# Shaping a nanobody against PqqD

The starting design is a nanobody that rests mainly on its CDR3 loop against coenzyme PQQ synthesis protein D (PqqD) from an unclassified Roseburia.

Target: MNTTKNYQLRQAAGEYWLIRMDQQRFVYEKPIMLNEVGAMIWQQYMQGQTEKGIAALLQQTYGIDDQEAYQDVQQFIRQLREQGII

Starting nanobody: QVQLVESGGGVVQPGRSLRLSCAASGSVSRIIIMGWYRQAPGKQRELVASIKTANGATNYADSVKGRFTISRDNSKNTMYLQMNSLKPEDTAVYYCYARLYERASLDPDPSNDYWGQGTQVTVSS

Predicted complex (target, then binder):
């Protein structure tokens, strides 16, 4: 059974948070903090951008090289999948 | 992982100029913003000027616009603040700061900007 978790990104107290929206009954999950780059990747990925497209945005925004940007995006997306967030 | 060293402070008469320098060492390729803050006695530290390393975009406090210019020499990892038409109210300790790129992460450790030790600028007759 594939149960899709529903996370929304919120900004509070100067930080970014993923909050699970489908925990209204007996499941409670602590919000997950993201740093700025993590929040940017999340927003772009949820909007349907490719990993390469997101890496290009990181290069434009931060001036890091394209190999590092792509690795950062891939690693973060993998981490999200490994933790069942996506 | 970044060290910042300011220089160029001193005592000058009103209307004169000074140029501050900030040399960065360590993980300098990771720096995404550099800039200057200042703190006068009894006041809170305030932003003076900043510059983004990727596109050179600058930001200035209203009180210094038209008189101060921030610039960077990428080949020497050095940032400058040219301070023209100095006024007594510019008297303060000036701090260089830098912000580094941090890769995307879940539940990250706290991150901090990096600061120099400060250089005194005194504008007095």
């Amino acid at each position: 059974m594939n149960t899709t978790k529903n996370y929304q990104l919120r900004q509070a107290a100067g930080e970014y948070w993923l909050i699970r929206m489908d925990q209204q009954r007996f499941v409670y999950e602590k919000p997950i903090m993201l740093n700025e780059v993590g929040a940017m990747i999340w927003q772009q990925y949820m909007q349907g951008q490719t990993e390469k497209g997101i890496a290009a945005l990181l290069q434009q925004t931060y001036g890091i090289d394209d190999q590092e940007a792509y690795q950062d995006v891939q690693q973060f997306i993998r981490q999200l999948r490994e933790q069942g967030i996506i | 992982q970044v060290q910042l060293v300011e220089s160029g402070g001193g005592v000058v008469q009103p209307g004169r100029s000074l140029r501050l320098s900030c040399a960065a060492s360590g993980s300098v390729s990771r720096i995404i913003i550099m800039g200057w803050y200042r703190q006068a006695p009894g006041k809170q530290r305030e932003l003076v000027a900043s510059i983004k390393t990727a596109n050179g975009a600058t930001n200035y406090a209203d009180s210094v616009k038209g008189r101060f210019t921030i610039s960077r020499d990428n080949s020497k990892n050095t940032m400058y603040l040219q301070m023209n038409s100095l006024k007594p109210e510019d008297t303060a300790v000036y701090y260089c700061y830098a912000r580094l790129y941090e890769r995307a992460s879940l539940d990250p450790d706290p991150s901090n900007d990096y600061w120099g030790q400060g250089t005194q600028v005194t504008v007095s007759s």

Binder residues 101 to 108 run from the target's Tyr62 and Asp72 to its loop around Met33 and Asn35. CDR1 and CDR2 also reach target Tyr62, and CDR1 meets target Glu68. Numbering is sequential along each chain, with no antibody scheme.

All structures and binding changes here are predictions, and none has been measured. Each step makes swaps in the parent sequence, the best nanobody so far, and is compared with it.

## 1. What does S105T + D107Y do?

Binder Ser105 hydrogen-bonds to target Asn35, and binder Asp107 to the backbone of target Met33. Computed binding holds about level, so the parent sequence stays. Both new residues keep the backbone bonds but lose their side-chain bonds. Tyr107 adds packing on target Ile32 and Met33, which may compensate.

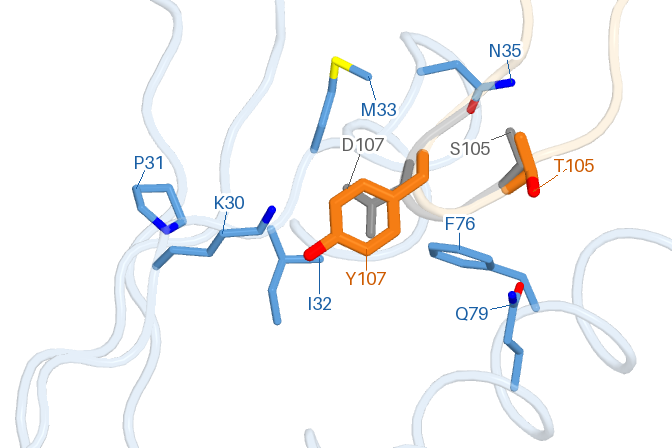
S105T + D107Y near target Ile32, Met33 and Asn35, with old side chains gray, new ones orange and target residues blue. Each close-up shows one of several predicted models, with close polar atoms joined by dashes; some don't hold up in repeat predictions, and the text doesn't count them.

## 2. How does D107G + P108S fare?

Beside binder Asp107, Pro108 lies against target Met33, Leu34 and Asn35. The variant scores about even with the parent sequence and is not kept. Ser108 only grazes the target, but Gly107 still pairs with target Met33, suggesting that the backbone matters most here.

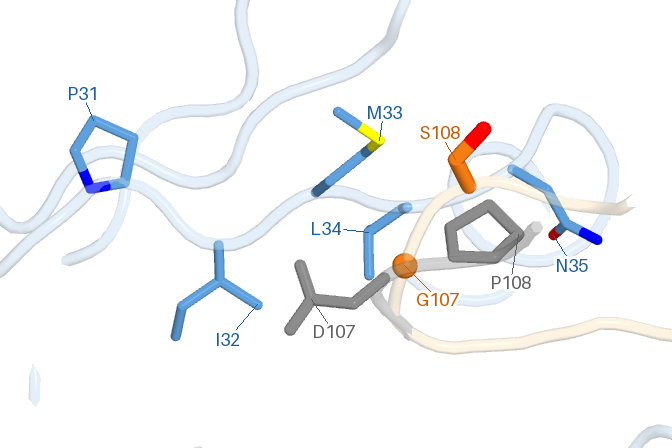
D107G + P108S beside target Met33, Leu34 and Asn35.

## 3. What follows from I32D + Y101L?

Binder Ile32 leans on target Tyr62. Binder Tyr101 nestles against target Val37, Tyr62 and Ile64 and hydrogen-bonds to Asp72. Computed binding goes down sharply. Leu101 keeps the packing but cannot make the hydrogen bond, and Asp32 hardly reaches target Tyr62. Either loss could be responsible.

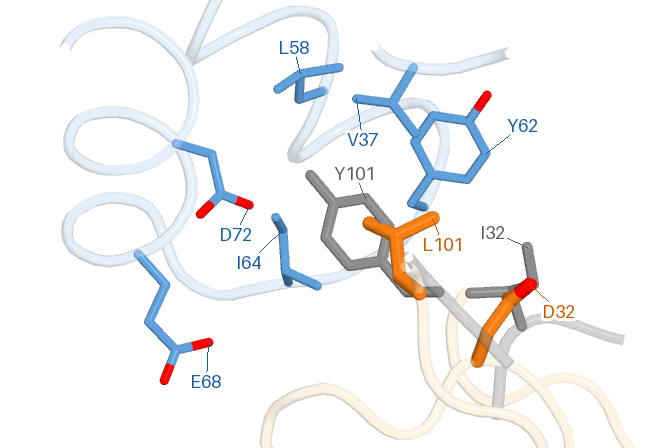
I32D + Y101L among target Val37, Tyr62, Ile64 and Asp72.

## 4. What about I32Y + Y101H?

The same binder residues, both touching target Tyr62, now receive different rings. This version scores far below the parent sequence. No reliable pose emerges, so contacts cannot explain the drop.

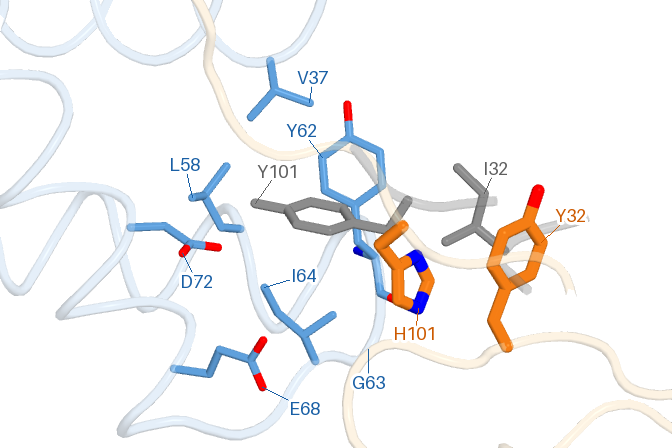
I32Y + Y101H with target Val37, Tyr62, Ile64 and Asp72.

## 5. Where does Y101F + A104L lead?

Binder Tyr101 offers its hydroxyl to target Asp72, while Ala104 sits against target Val37 and Phe76. Computed binding goes down. Phe101 still packs but lacks the hydroxyl. Leu104 reaches further, to target Ile41 and Asp72, yet binder Ser105 loses some bonding to target Asn35. The added bulk may displace the loop.

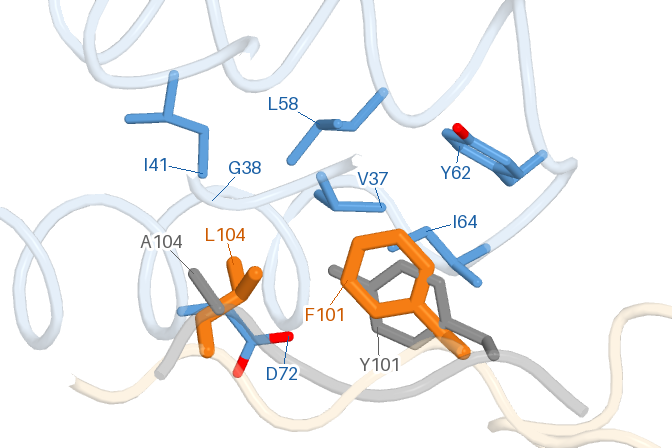
Y101F + A104L near target Val37, Ile41, Tyr62 and Asp72.

## 6. How does Y101H + R103Y compare?

Both old residues engage target Asp72, Tyr101 by a hydrogen bond and Arg103 by a salt bridge. Binder Arg103 also bonds to target Asn35 and Gln75. Computed binding goes down steeply, and the pose is too uncertain to interpret. His101 is a suspect, since step 4 shares it, but it is never tried alone.

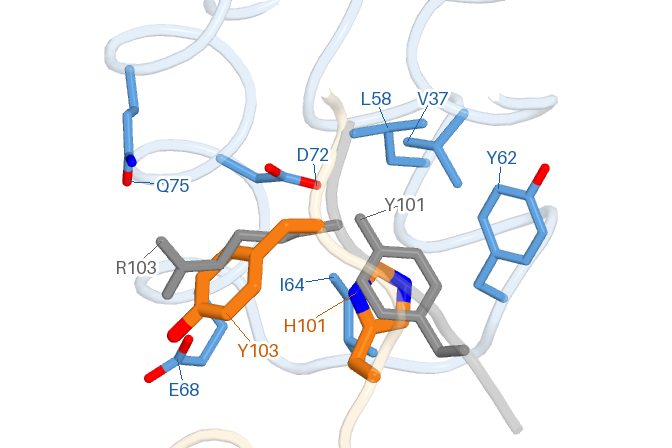
Y101H + R103Y with target Tyr62, Asp72 and Gln75.

## 7. What comes of A54V + E102Q?

Binder Ala54 in CDR2 touches target Tyr62, and Glu102 brushes target Asn35 and Val37. The pair scores above the parent sequence and replaces it. Val54 extends the packing to target Gly63, while Gln102 remains peripheral but removes a negative charge near an acidic surface. Either could help.

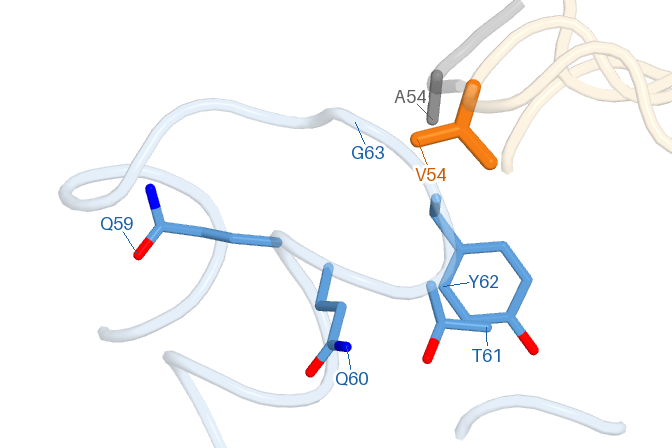
A54V beside target Tyr62 and Gly63.

## 8. What does A104D + D107I change?

Binder Ala104 faces target Val37 and Phe76, and Asp107 pairs backbones with target Met33. Computed binding goes down. Asp104 bonds to the backbone of target Asn35 but leaves Val37, and its charge probably suits this greasy spot poorly. Ile107 has no lasting hold on the target.

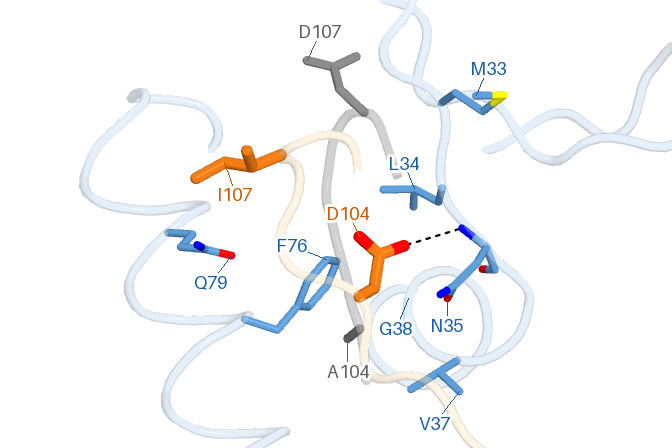
A104D + D107I near target Met33, Asn35, Val37 and Phe76.

## 9. What happens with D107N + P110G?

Binder Asp107 holds target Met33 through its backbone, whereas Pro110 makes no stable contact. Computed binding goes up, and this becomes the parent sequence. Asn107 adds a side-chain bond to that methionine's backbone, and binder Arg99 gains a salt bridge to target Glu36. Gly110 stays clear of the target but might let the loop settle, so the credit cannot be assigned.

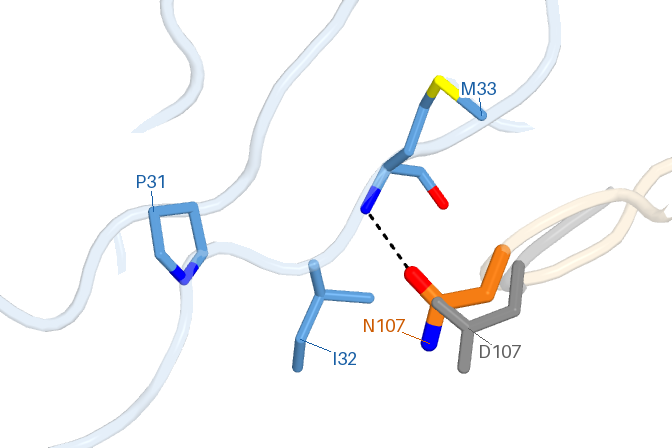
D107N beside target Pro31, Ile32 and Met33.

## 10. How does Q102R + R103S turn out?

In the current parent sequence, Gln102 bonds to target Asn35, and Arg103 lies on target Asp72 and bonds to Gln75. Computed binding barely moves, and the swaps are not kept. Both side-chain bonds disappear, suggesting that they are dispensable, while Ser103 keeps the backbone bond to target Asn35.

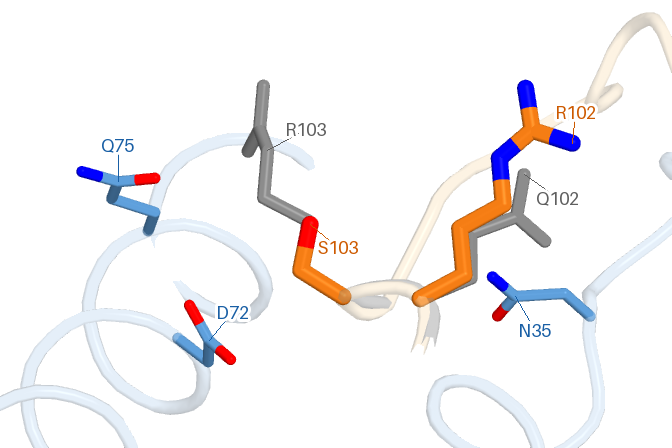
Q102R + R103S near target Asn35, Asp72 and Gln75.

## 11. What is the effect of Y101S + Q102A?

Binder Tyr101 spans target Val37, Tyr62, Ile64 and Asp72, next to the bond from Gln102 to target Asn35. The result scores far below the parent sequence. Ser101 retains only target Ile64, and binder Ile32 and Val54 both leave target Tyr62. Ala102 loses its bond, but step 10 tolerates that, so the missing ring is the likelier cause.

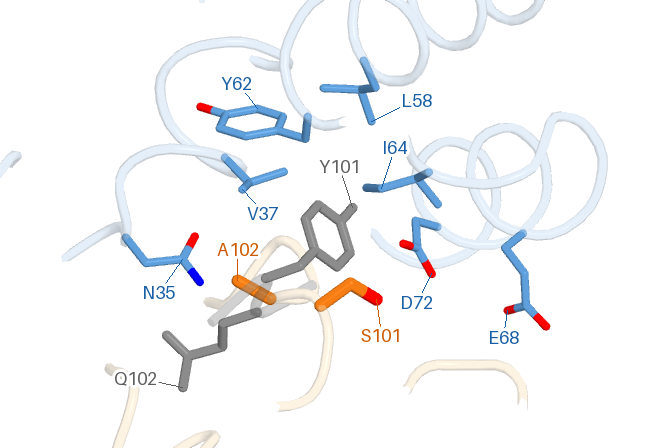
Y101S + Q102A among target Asn35, Val37, Tyr62, Ile64 and Asp72.

## 12. Does R99K + Q102R make a difference?

Binder Arg99 forms a salt bridge with target Glu36, and Gln102 bonds to target Asn35. Computed binding is essentially unchanged, so the parent sequence stands. Lys99 preserves the bridge, suggesting that either positive side chain serves. Arg102 again only skims the target.

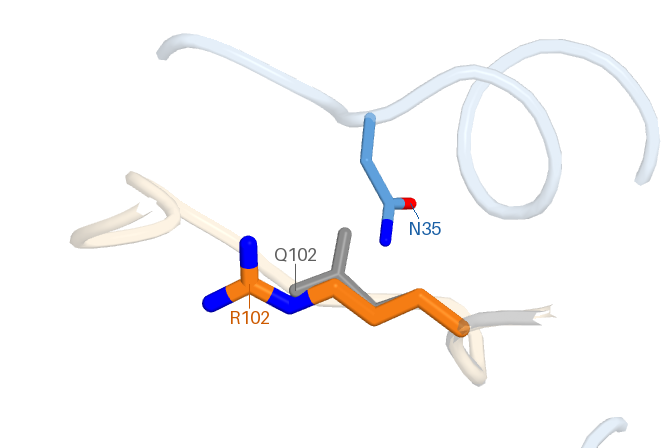
Q102R beside target Asn35.

## 13. What does R30N + P108R bring?

Binder Arg30 in CDR1 pairs with target Glu68, and Pro108 rests on target Met33 and Asn35. Computed binding goes down. Neutral Asn30 loses the salt bridge, and Arg108 packs only on target Met33 as neighboring hydrogen bonds rearrange. Step 2 tolerates losing the proline, which points tentatively to the bridge, though arginine may also fit poorly at 108.

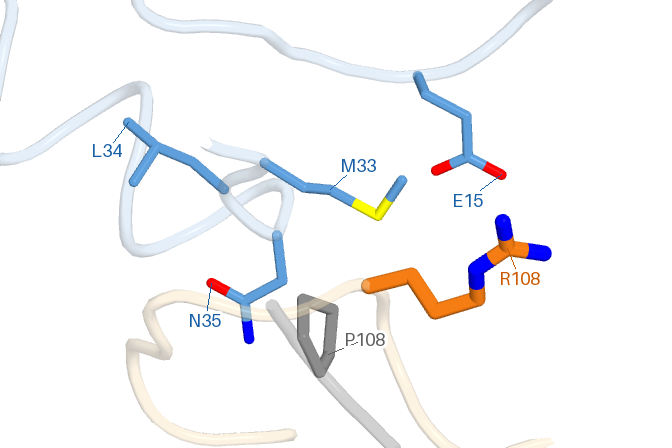
P108R near target Met33, Leu34 and Asn35.

## 14. Where does R103K + A104L land?

Binder Arg103 contacts target Asn35, Asp72 and Gln75, beside Ala104 on target Val37 and Phe76. It lands far below the parent sequence in computed binding. Lys103 scarcely meets the target. Leu104 again reaches target Ile41, and binder Ser105 loses all its bonds to target Asn35. As in step 5, leucine may be prying the loop away.

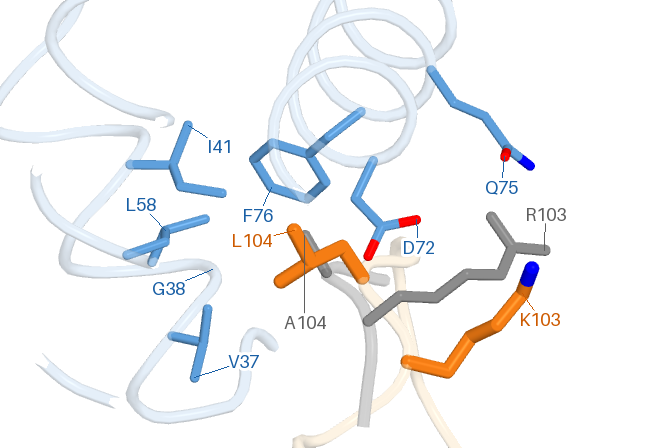
R103K + A104L near target Val37, Ile41, Asp72, Gln75 and Phe76.

## 15. How does V54K + R103N perform?

Binder Val54 covers target Tyr62 and Gly63, and Arg103 reaches target Gln75. This variant scores below the parent sequence. Lys54 slips off target Tyr62, and binder Arg99 loses its bridge to target Glu36. Asn103 keeps the same contacts as the tolerated Ser103, so the lysine seems more likely to be at fault.

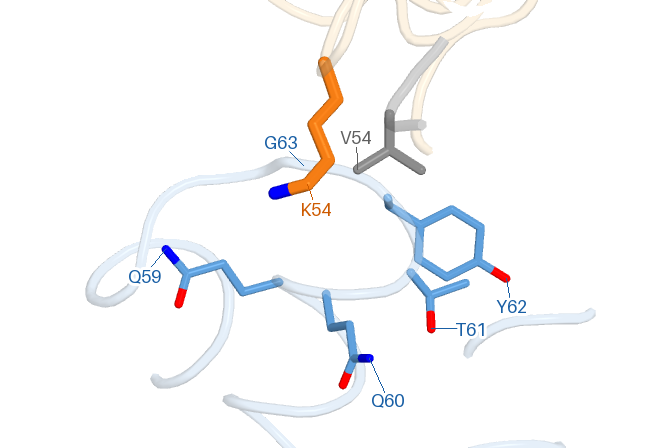
V54K beside target Tyr62 and Gly63.

## 16. What results from I32V + N107V?

Binder Ile32 touches target Tyr62, while Asn107 bonds to the backbone of target Met33. Computed binding goes down. Val32 keeps its contact, but Val107 loses its hydrogen bonds. Isoleucine also breaks the backbone pairing, whereas tyrosine and glycine keep it, so branching close to the backbone may be the trouble.

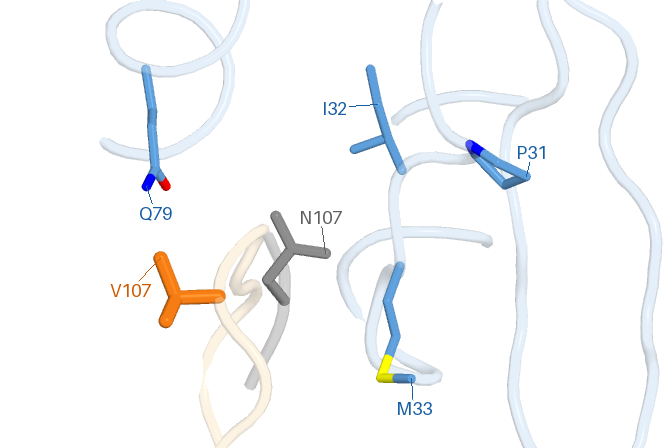
N107V beside target Ile32 and Met33.

## 17. And Y101F + L106V?

Binder Tyr101 bonds to target Asp72, and Leu106 fills a patch formed by target Ile32, Leu34, Phe76, Gln79, Gln83 and Ile85. The design scores below the parent sequence. Phe101 gives up its hydrogen bond, and the shorter Val106 no longer reaches target Ile32, Gln83 or Ile85. Both losses plausibly contribute.

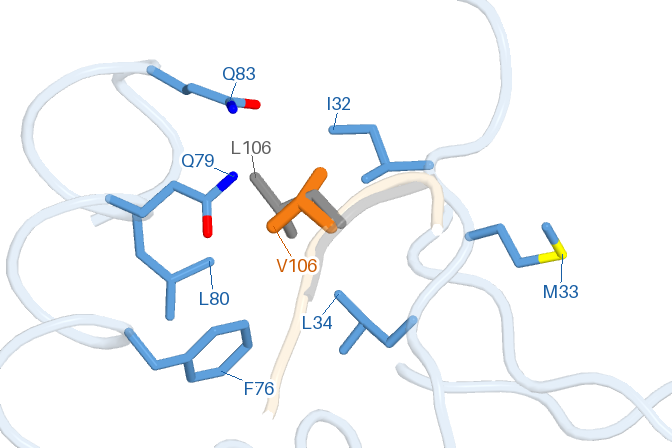
L106V among target Ile32, Leu34, Phe76, Gln79 and Gln83.

## 18. What does Y101R + S105G do?

Binder Tyr101 packs on target Val37, Tyr62 and Ile64, and Ser105 bonds to target Asn35 through backbone and side chain. Computed binding goes down heavily. Arg101 gains salt bridges to target Glu68 and Asp72 but leaves Val37 and Tyr62. Binder Ile32 and Val54 also leave that tyrosine, and Gly105 keeps only part of the bonding. The new charge pairs apparently cannot offset these losses.

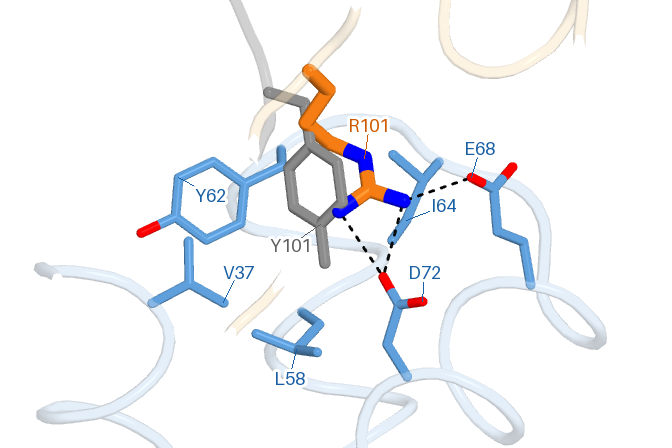
Y101R among target Val37, Tyr62, Ile64, Glu68 and Asp72.

## What the target wants

The best design comes from step 9 and carries A54V + E102Q + D107N + P110G. It scores above the start in computed binding, with a moderately confident interface.

Final nanobody: QVQLVESGGGVVQPGRSLRLSCAASGSVSRIIIMGWYRQAPGKQRELVASIKTVNGATNYADSVKGRFTISRDNSKNTMYLQMNSLKPEDTAVYYCYARLYQRASLNPDGSNDYWGQGTQVTVSS

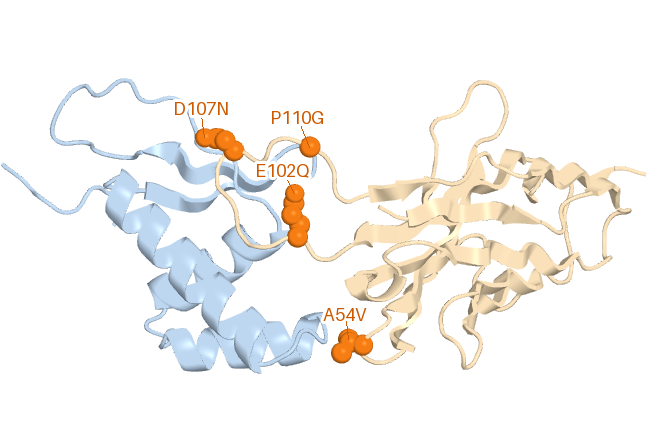
The final complex, with the target pale blue, the binder pale orange and side chains that differ from the start as orange spheres.

Because the swaps come in pairs, lessons about single positions are inferences. The predictions most consistently favor tyrosine at binder position 101, its ring against target Val37, Tyr62 and Ile64 and its hydroxyl on Asp72. They also favor nonpolar binder residues at 32 and 54 against target Tyr62, a small alanine at 104, and leucine at 106 to fill the patch by target Leu34 and Phe76.

Binder Ser105 and Asn107 supply backbone pairing with target Asn35 and Met33, while positive side chains at binder 30 and 99 meet target Glu68 and Glu36. Binder positions 102, 103 and 108 accept some substitutions.

The predictions discourage replacing binder Tyr101, adding bulk or charge at 104, shortening 106, placing valine or isoleucine at 107, and putting charges at 32 or 54.